# Substitutions in a nanobody against a Rhodovulum helix-turn-helix protein

The target was a helix-turn-helix domain-containing protein from Rhodovulum.

Target sequence: MTDSYPKPPAHAAPYVDILGSALAVRFLMAFGGAELYWAENPGERSRVVQIVGVDLASALARADLPPRVPLAKPWLAACLAHEGLSVAEIARTLHASDVAVRGWLRKNPYRPSPAMWGDA

Starting nanobody, numbered sequentially along the chain: QVQLQESGGGLVQAGGSLRLSCAASGNLLRFLIVGWYRQAPGKEREFVASIYLNGVTDYADSVKGRFTISRDNAKNTVYLQMNSLKPEDTAVYYCAVRELSGGRSPSESAYWGQGTQVTVSS

Here is the predicted structure of the unmutated complex.
Amino acid sequence: MTDSYPKPPAHAAPYVDILGSALAVRFLMAFGGAELYWAENPGERSRVVQIVGVDLASALARADLPPRVPLAKPWLAACLAHEGLSVAEIARTLHASDVAVRGWLRKNPYRPSPAMWGDA
Amino acid sequence: QVQLQESGGGLVQAGGSLRLSCAASGNLLRFLIVGWYRQAPGKEREFVASIYLNGVTDYADSVKGRFTISRDNAKNTVYLQMNSLKPEDTAVYYCAVRELSGGRSPSESAYWGQGTQVTVSS
Repeated sequence: MTDSYPKPPAHAAPYVDILGSALAVRFLMAFGGAELYWAENPGERSRVVQIVGVDLASALARADLPPRVPLAKPWLAACLAHEGLSVAEIARTLHASDVAVRGWLRKNPYRPSPAMWGDA
Repeated sequence: QVQLQESGGGLVQAGGSLRLSCAASGNLLRFLIVGWYRQAPGKEREFVASIYLNGVTDYADSVKGRFTISRDNAKNTVYLQMNSLKPEDTAVYYCAVRELSGGRSPSESAYWGQGTQVTVSS
């Protein structure tokens, strides 16, 4: 378990518990704010399966989650900053402004030793 | 370990076109960012173009309107279409990717190809 990301907020925690941190970040980036049908039939939308795989898509469907997937952009920004992404890269990844990202990171200051993308 | 293989470089006359390819081992959807960089002799490596997991693209000012980055997820390949080439575009072009490491080391999340030479003659 490589779970060194910041602790998720309560509304994102069930997704992290089911998917693990890295895959939960990918899932919430793809579906945050969307309404999903949590049917046991796998044919609701193949996009969930494309991101998390069939087994974890089934686990999500059985977990009695609310139909609306939460927005957790401040937490997502902190996770991406932990990965060494710049403010500009985080903003593009999350469809947000640089100002919003700086605000989120100031309020949730998780910043390990930074490494710059492309310094190879 | 991620392996990247660039192809499509070569010699072309000014005004011509080339299409570079970057084939990745594994699933392209794992990468947050796939980018192209270039380095001319005696110069520092510079950003050219990038494509994000969500499909957003970004370009250096010097190539806007002439270069287009795209991807084909089924082939695990990212492309750089280079039109209206100028001698100033002569460089080794590198593909680079960034993935989620789960919070490990940033050096474990960024990978580079070996490069492909593009030479634009006047």

All structures and changes in binding were computed, and none was measured.

## Glu99Gln

Binder Glu99, in CDR3, only grazed target Glu83. With glutamine there, predicted affinity was lower than for the starting design, which remained the incumbent. The variant could not be placed reliably on the target, leaving the cost of removing this charge unexplained.

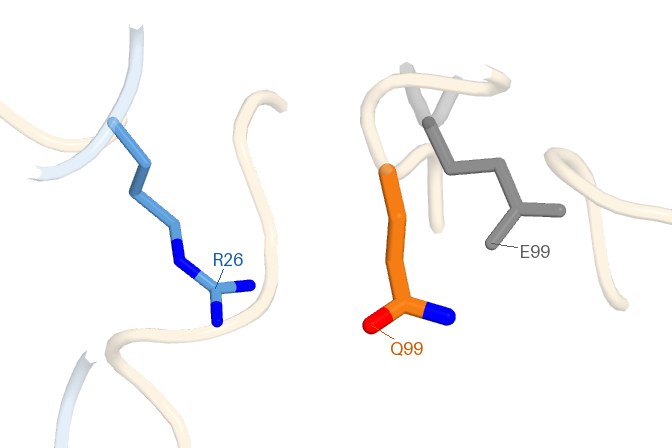
Glu99Gln near target Arg26, with the old side chain in gray, the new in orange and the target in blue. Each close-up shows one of several predicted models, with close polar atoms joined by dashes; the text counts only contacts that most of the models share.

## Asp58Thr

Binder Asp58, in CDR2, formed a salt bridge with target Arg92. Threonine was predicted to boost binding, and this variant became the incumbent. Thr58 packed against Arg92, and binder Arg98 gained a salt bridge with target Glu89, although binder Tyr37 and Arg98 lost contact with target Trp117. Packing along the arginine side chain may have been worth more than the ion pair, since an aspartate is costly to strip of water.

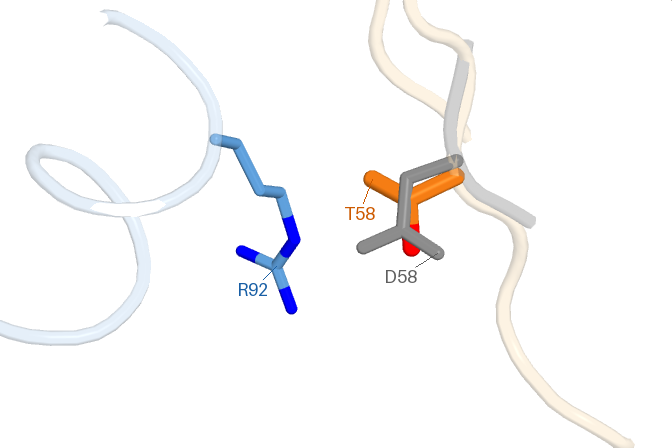
Asp58Thr beside target Arg92.

## Leu29Gly + Leu32Ile + Ser107Ala

In CDR1, binder Leu29 made a backbone hydrogen bond to target Arg26, and Leu32 lay against target Met29 and Leu85. Ser107, in CDR3, had no stable partner. Predicted affinity fell sharply, and the incumbent was retained. No dependable binding geometry emerged, so the loss could not be traced to any one change.

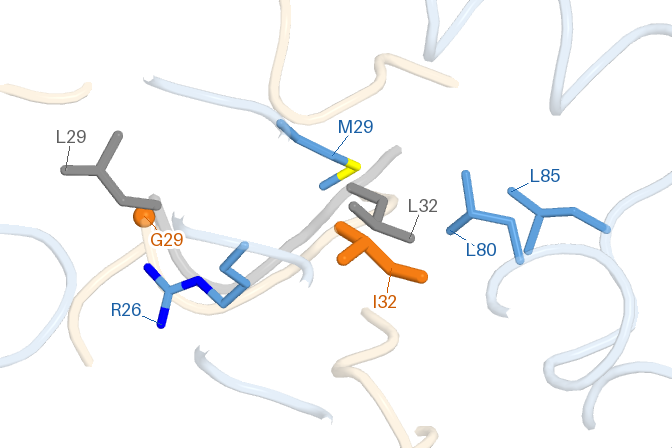
Leu32Ile and Leu29Gly with target Arg26, Met29, Leu80 and Leu85.

## Ser107Ala

Binder Ser107, which made no lasting contact, was next changed alone. Predicted affinity was essentially unchanged, and the incumbent stood. Ala107 also stayed clear of the target, while binder Ile33 lost its packing with target Leu85. The hydroxyl appeared dispensable, suggesting that the preceding loss involved the CDR1 changes.

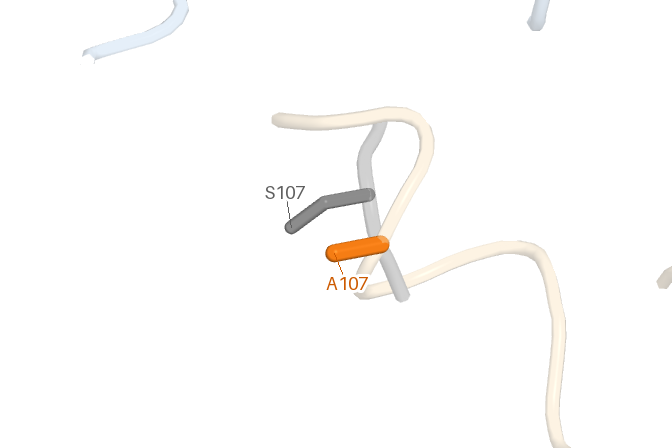
Ser107Ala, with no target residue near enough to draw.

## Tyr52Gly + Val56Pro + Thr58Ser

In CDR2, binder Tyr52 packed against target Glu89 and Arg92 and hydrogen-bonded to the latter. Val56 brushed target Arg92 and His95, and Thr58 rested on that same arginine. The variant greatly underperformed the incumbent in silico and was discarded. Its placement was uncertain. Removing the tyrosine ring and hydroxyl was a plausible cause, though proline could also have distorted the backbone.

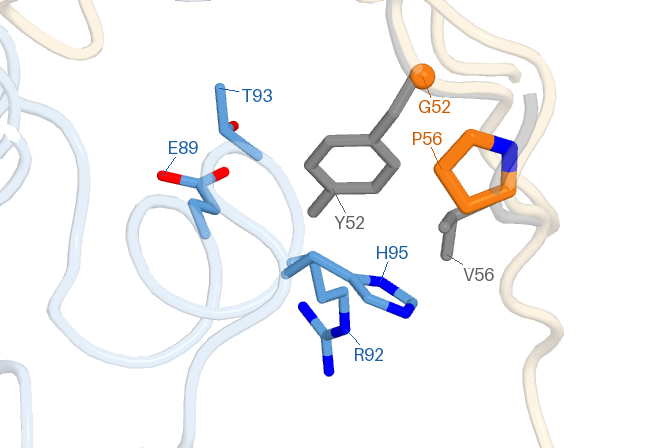
Tyr52Gly and Val56Pro laid onto the earlier pose, with target Glu89, Arg92, Thr93 and His95.

## Arg30Ala + Thr58Asn + Gly102Val

Binder Arg30, in CDR1, skimmed target Arg26, Thr58 lay on target Arg92, and Gly102, in CDR3, made a backbone hydrogen bond to target Glu83. The modelled interface deteriorated severely, and none of the changes was kept. No reliable complex was obtained. A branched valine may not have fitted where the loop backbone approached Glu83, but that change was not isolated.

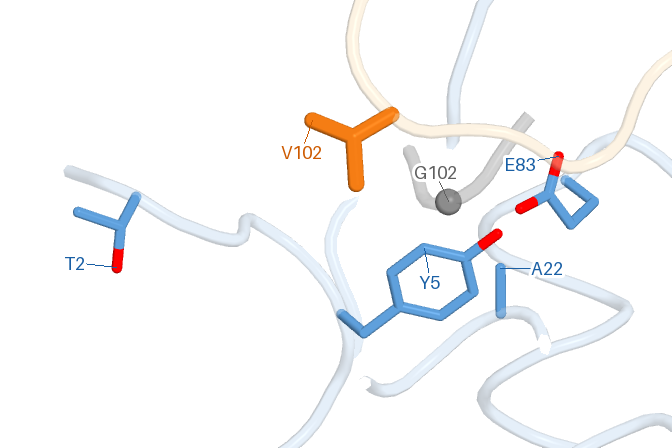
Gly102Val among target Thr2, Tyr5, Ala22 and Glu83.

## Leu32Ile + Thr58Val + Ser107Ala

Binder Leu32 contacted target Met29 and Leu85, Thr58 contacted target Arg92, and Ser107 had no regular partner. Predicted affinity rose, and all three changes entered the incumbent. Ile32 and Val58 kept those contacts, and Ala107 just reached target Ala120. Binder Asn27 gained a hydrogen bond to the backbone of target Gln50, against which binder Leu29 now packed, while Ile33 lost contact with target Leu85.

Because Ser107Ala alone had been neutral, the gain probably involved position 32, position 58 or both. Valine retains the shape of threonine without its hydroxyl, which may have suited the aliphatic stretch of Arg92.

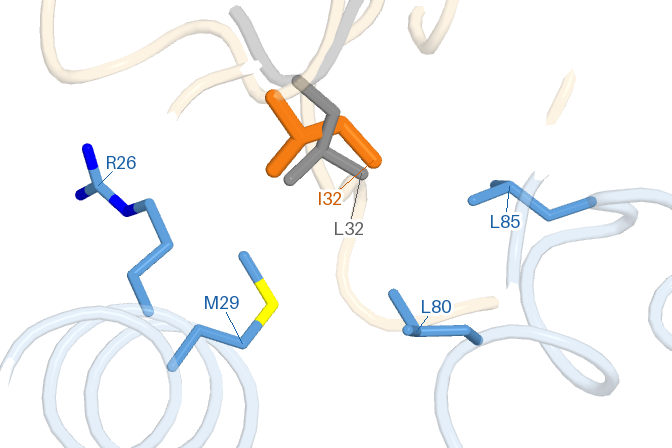
Leu32Ile with target Arg26, Met29, Leu80 and Leu85.

## Arg30Glu + Arg104Met + Ser109Asn

Binder Arg30 lightly touched target Arg26. In CDR3, Arg104 had no persistent contact and Ser109 grazed target Glu83. Together the changes were predicted to diminish binding greatly, and the incumbent stayed. The variant had no well-defined position on the target. Such sparse contacts did not explain the loss, although the considerable shift toward negative charge may have contributed.

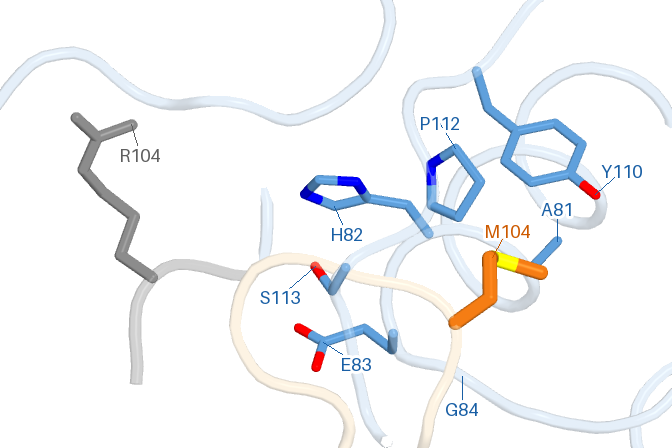
Arg104Met laid onto the earlier pose, near target His82, Glu83, Tyr110 and Ser113.

## Ile32Leu + Gly102Ser + Pro106Thr

Binder Ile32 packed against target Met29 and Leu85, the Gly102 backbone bonded to target Glu83, and Pro106, in CDR3, brushed target Pro114. Predicted affinity was far lower than the incumbent's, and the variant was dropped. Leu32 kept both partners and Thr106 packed against target Ser113, but Ser102 lost the hydrogen bond and only skimmed target Tyr5, Ala22 and Glu83. This again suggested a preference for glycine at 102, though the other changes could have shared the cost.

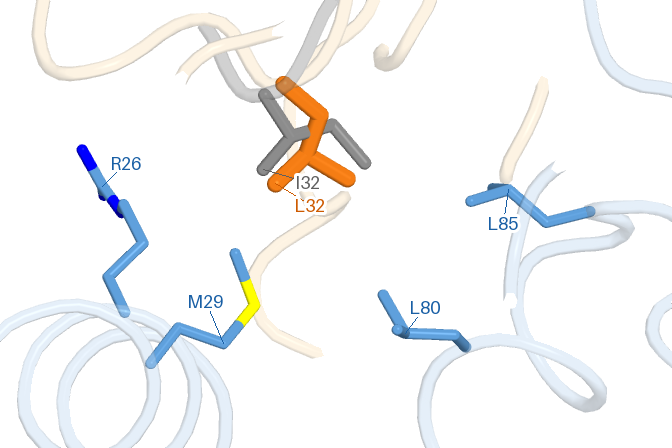
Ile32Leu with target Arg26, Met29, Leu80 and Leu85.

## Ile32Met + Asn54Asp + Gly103Glu

Binder Ile32 sat against target Met29 and Leu85. Asn54, in CDR2, hydrogen-bonded to the backbone of target Arg92 and Thr93, and the backbone of Gly103, in CDR3, bonded to target Glu83 and Ser113. The variant underperformed heavily in silico and was not retained. Although no trustworthy structure resulted, two liabilities seemed likely: aspartate lacks the amide donor of asparagine, and Glu103 would bring negative charge close to target Glu83.

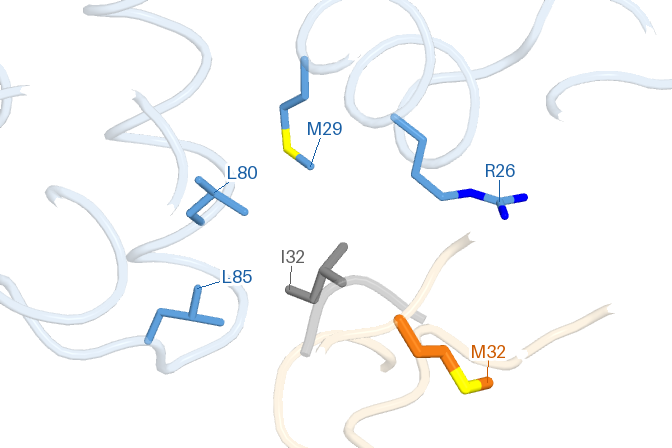
Ile32Met laid onto the earlier pose, with target Arg26, Met29, Leu80 and Leu85.

## Leu29Ser + Ile32Leu + Val58Asp

Binder Leu29 bonded through its backbone to target Arg26 and packed against target Gln50. Ile32 touched target Met29 and Leu85, and Val58 touched target Arg92. Predicted affinity fell steeply, leaving the incumbent in place. The binding mode was unresolved, but two of the changes restored starting residues and may have undone earlier gains.

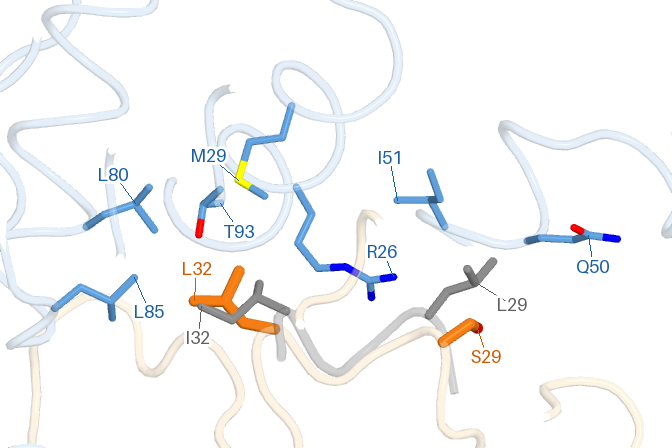
Ile32Leu and Leu29Ser near target Arg26, Met29, Gln50 and Leu85.

## Arg30Leu + Ser101Leu + Arg104Lys

Binder Ser101, in CDR3, hydrogen-bonded to target Glu83 through both backbone and side chain. Arg30 grazed target Arg26, and Arg104 had no fixed partner. The modelled interface deteriorated markedly, and the variant was set aside. Leu30 gained packing and a backbone hydrogen bond with Arg26, but Leu101 and Lys104 merely brushed Glu83, and binder Gly102 and Gly103 lost their bonds to it. Disruption of this network probably outweighed the new CDR1 contacts.

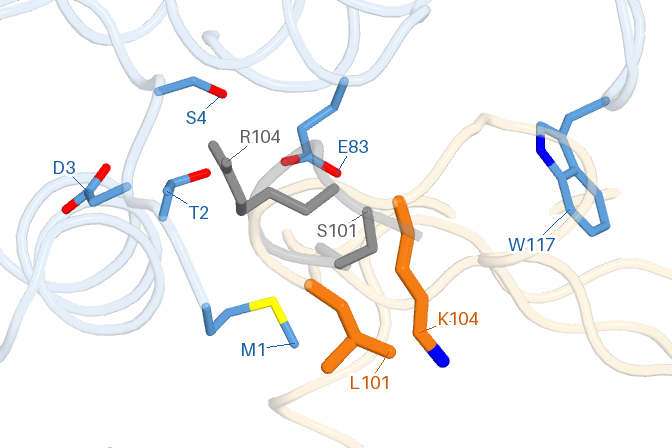
Ser101Leu and Arg104Lys with target Met1 to Ser4, Glu83 and Trp117.

## Arg30Asn + Ser101Gly + Arg104Gln

The same binder residues were changed: Arg30 at the edge of target Arg26, Ser101 bonded to target Glu83, and the unengaged Arg104. Predicted affinity was lower, and the incumbent held. Asn30 packed against and hydrogen-bonded to Arg26, Gln104 grazed target Thr2, and binder Arg98 gained a bond to the backbone of target Trp117.

Gly101 kept the backbone bond to Glu83, but the hydroxyl bond and those from binder Gly102 and Gly103 disappeared. The surviving bond may explain why this loss was milder than the preceding one.

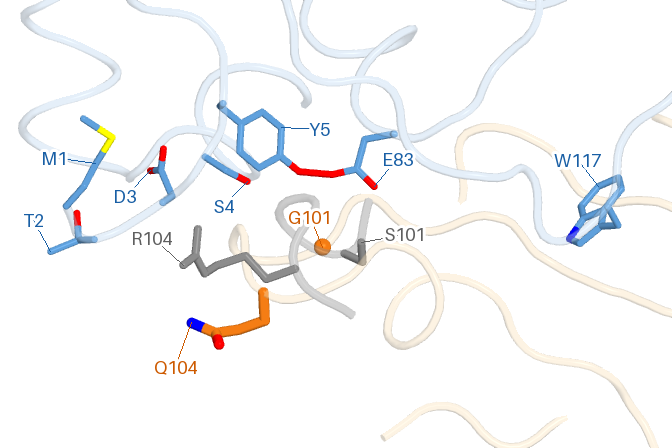
Ser101Gly and Arg104Gln with target Met1 to Tyr5, Glu83 and Trp117.

## Arg98Leu

Binder Arg98, in CDR3, packed against target Leu85. Leucine was predicted to diminish binding severely, so arginine was kept. The complex could not be modelled with confidence. Hydrophobicity alone was apparently insufficient, perhaps because arginine combined a long aliphatic stem with a charge able to reach target Glu89.

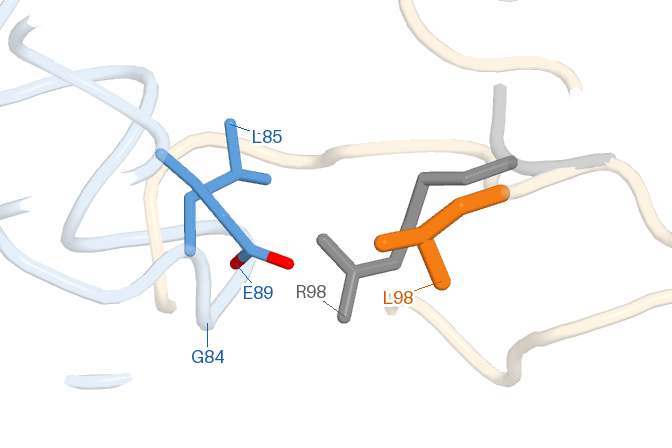
Arg98Leu laid onto the earlier pose, with target Gly84, Leu85 and Glu89.

## Leu100Arg

Binder Leu100, in CDR3, lay against target Val25 and Glu83. With arginine, predicted affinity fell far below the incumbent's, and the change was rejected. No convincing arrangement was found. A long, charged side chain probably fitted this partly hydrophobic site poorly, despite the nearby glutamate.

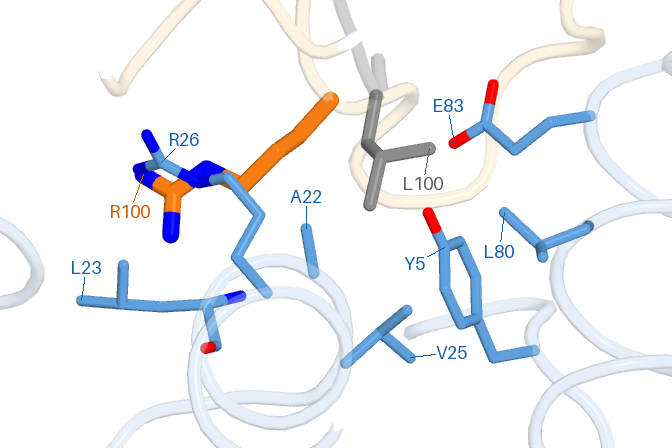
Leu100Arg laid onto the earlier pose, among target Ala22, Val25, Arg26, Leu80 and Glu83.

## Leu29Gly + Leu53Ile + Glu99Gln

Binder Leu29 made a backbone bond to target Arg26 and packed against target Gln50. Leu53, in CDR2, skimmed target Met29, and Glu99 skimmed target Glu83. The variant outperformed the incumbent in silico and replaced it. Gly29 kept the backbone bond, Ile53 lightly touched target Arg26 and Met29, and Gln99 still grazed Glu83. Binder Arg104 gained packing with target Met1, while Asn27 lost its bond to target Gln50 and Ile32 lost contact with target Met29.

These contacts did not readily explain the gain. Glu99Gln had been unfavorable alone, and Leu29Gly + Leu32Ile + Ser107Ala, all now present, had been strongly unfavorable, so their effects appeared to depend on the surrounding sequence.

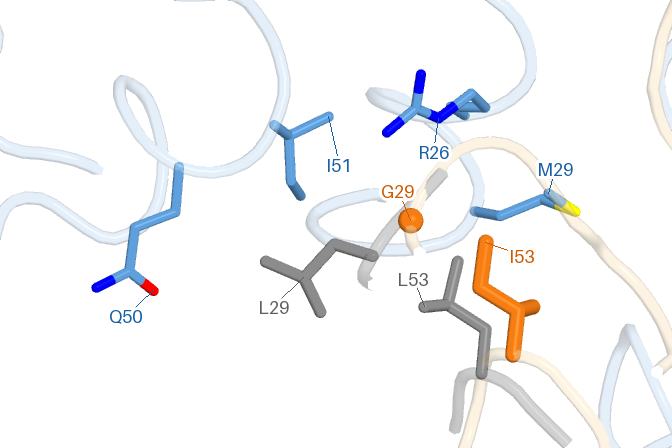
Leu29Gly and Leu53Ile with target Arg26, Met29, Gln50 and Ile51.

## Ser109Glu

Binder Ser109 made only marginal contact with target Glu83. The modelled interface deteriorated greatly, and serine was retained. Glu109 found no stable partner. Binder Arg30 gained contacts with target Leu23 and Arg26, and Ile32 with Arg26. However, Gly29 and Ser101 lost their backbone bonds to target Arg26 and Glu83, respectively, and Leu100 left target Val25. Repulsion between the two glutamates may have shifted the binder.

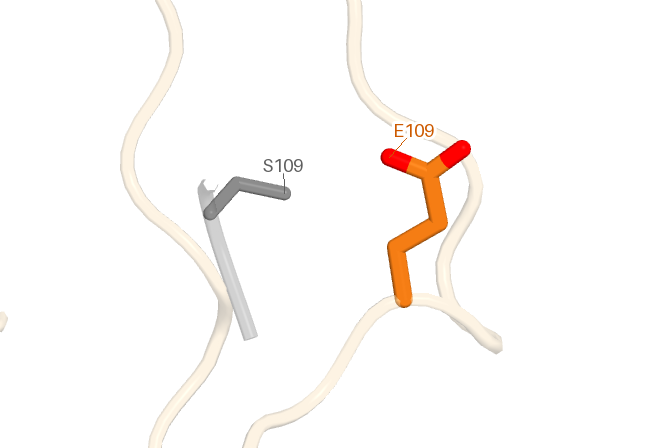
Ser109Glu with the old binder laid onto the new pose and no target residue near enough to draw.

## The resulting design

The best design carried Leu29Gly + Leu32Ile + Leu53Ile + Asp58Val + Glu99Gln + Ser107Ala. Its predicted affinity was far higher than that of the starting nanobody, and its interface was modelled with moderate confidence.

Final sequence: QVQLQESGGGLVQAGGSLRLSCAASGNLGRFIIVGWYRQAPGKEREFVASIYINGVTVYADSVKGRFTISRDNAKNTVYLQMNSLKPEDTAVYYCAVRQLSGGRSPAESAYWGQGTQVTVSS

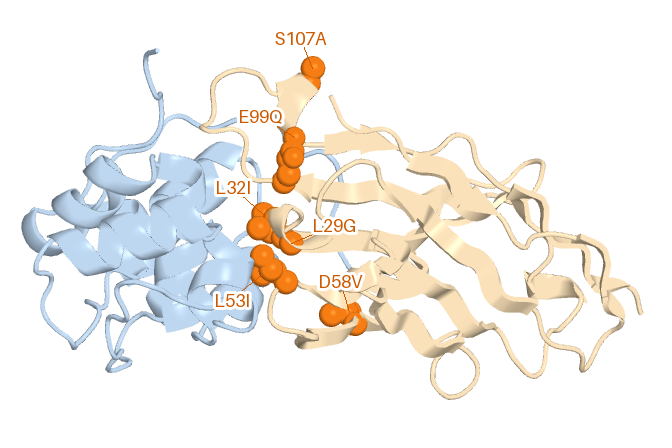
The final complex, with the target in pale blue, the binder in pale orange and side chains that differ from the start as orange spheres.

## What the predictions favored

In CDR3, the predictions favored Arg98, spanning target Leu85 and Trp117 and pairing with target Glu89, and a hydrophobic Leu100 against target Ala22, Val25 and Glu83. Single changes supported both. Combined changes pointed to a small hydroxyl side chain at 101 and glycines at 102 and 103, which together hydrogen-bonded to Glu83.

In CDR2, an uncharged, beta-branched residue at 58 was preferred to aspartate against target Arg92. The aromatic Tyr52 and the amide of Asn54 engaged target Arg92 and Thr93, although neither was changed alone. CDR1 supplied a backbone bond from position 29 to target Arg26 and aliphatic packing from Ile32 and Ile33 against target Leu85. The untested framework aromatics Tyr37, Phe47 and Trp112 met the target's C-terminal loop.

The predictions argued against leucine at 98, arginine at 100 and glutamate at 109. With less certainty, they also disfavored removing the ring at 52 or adding bulk or negative charge at 101 to 103, where the binder's backbone closed around target Glu83.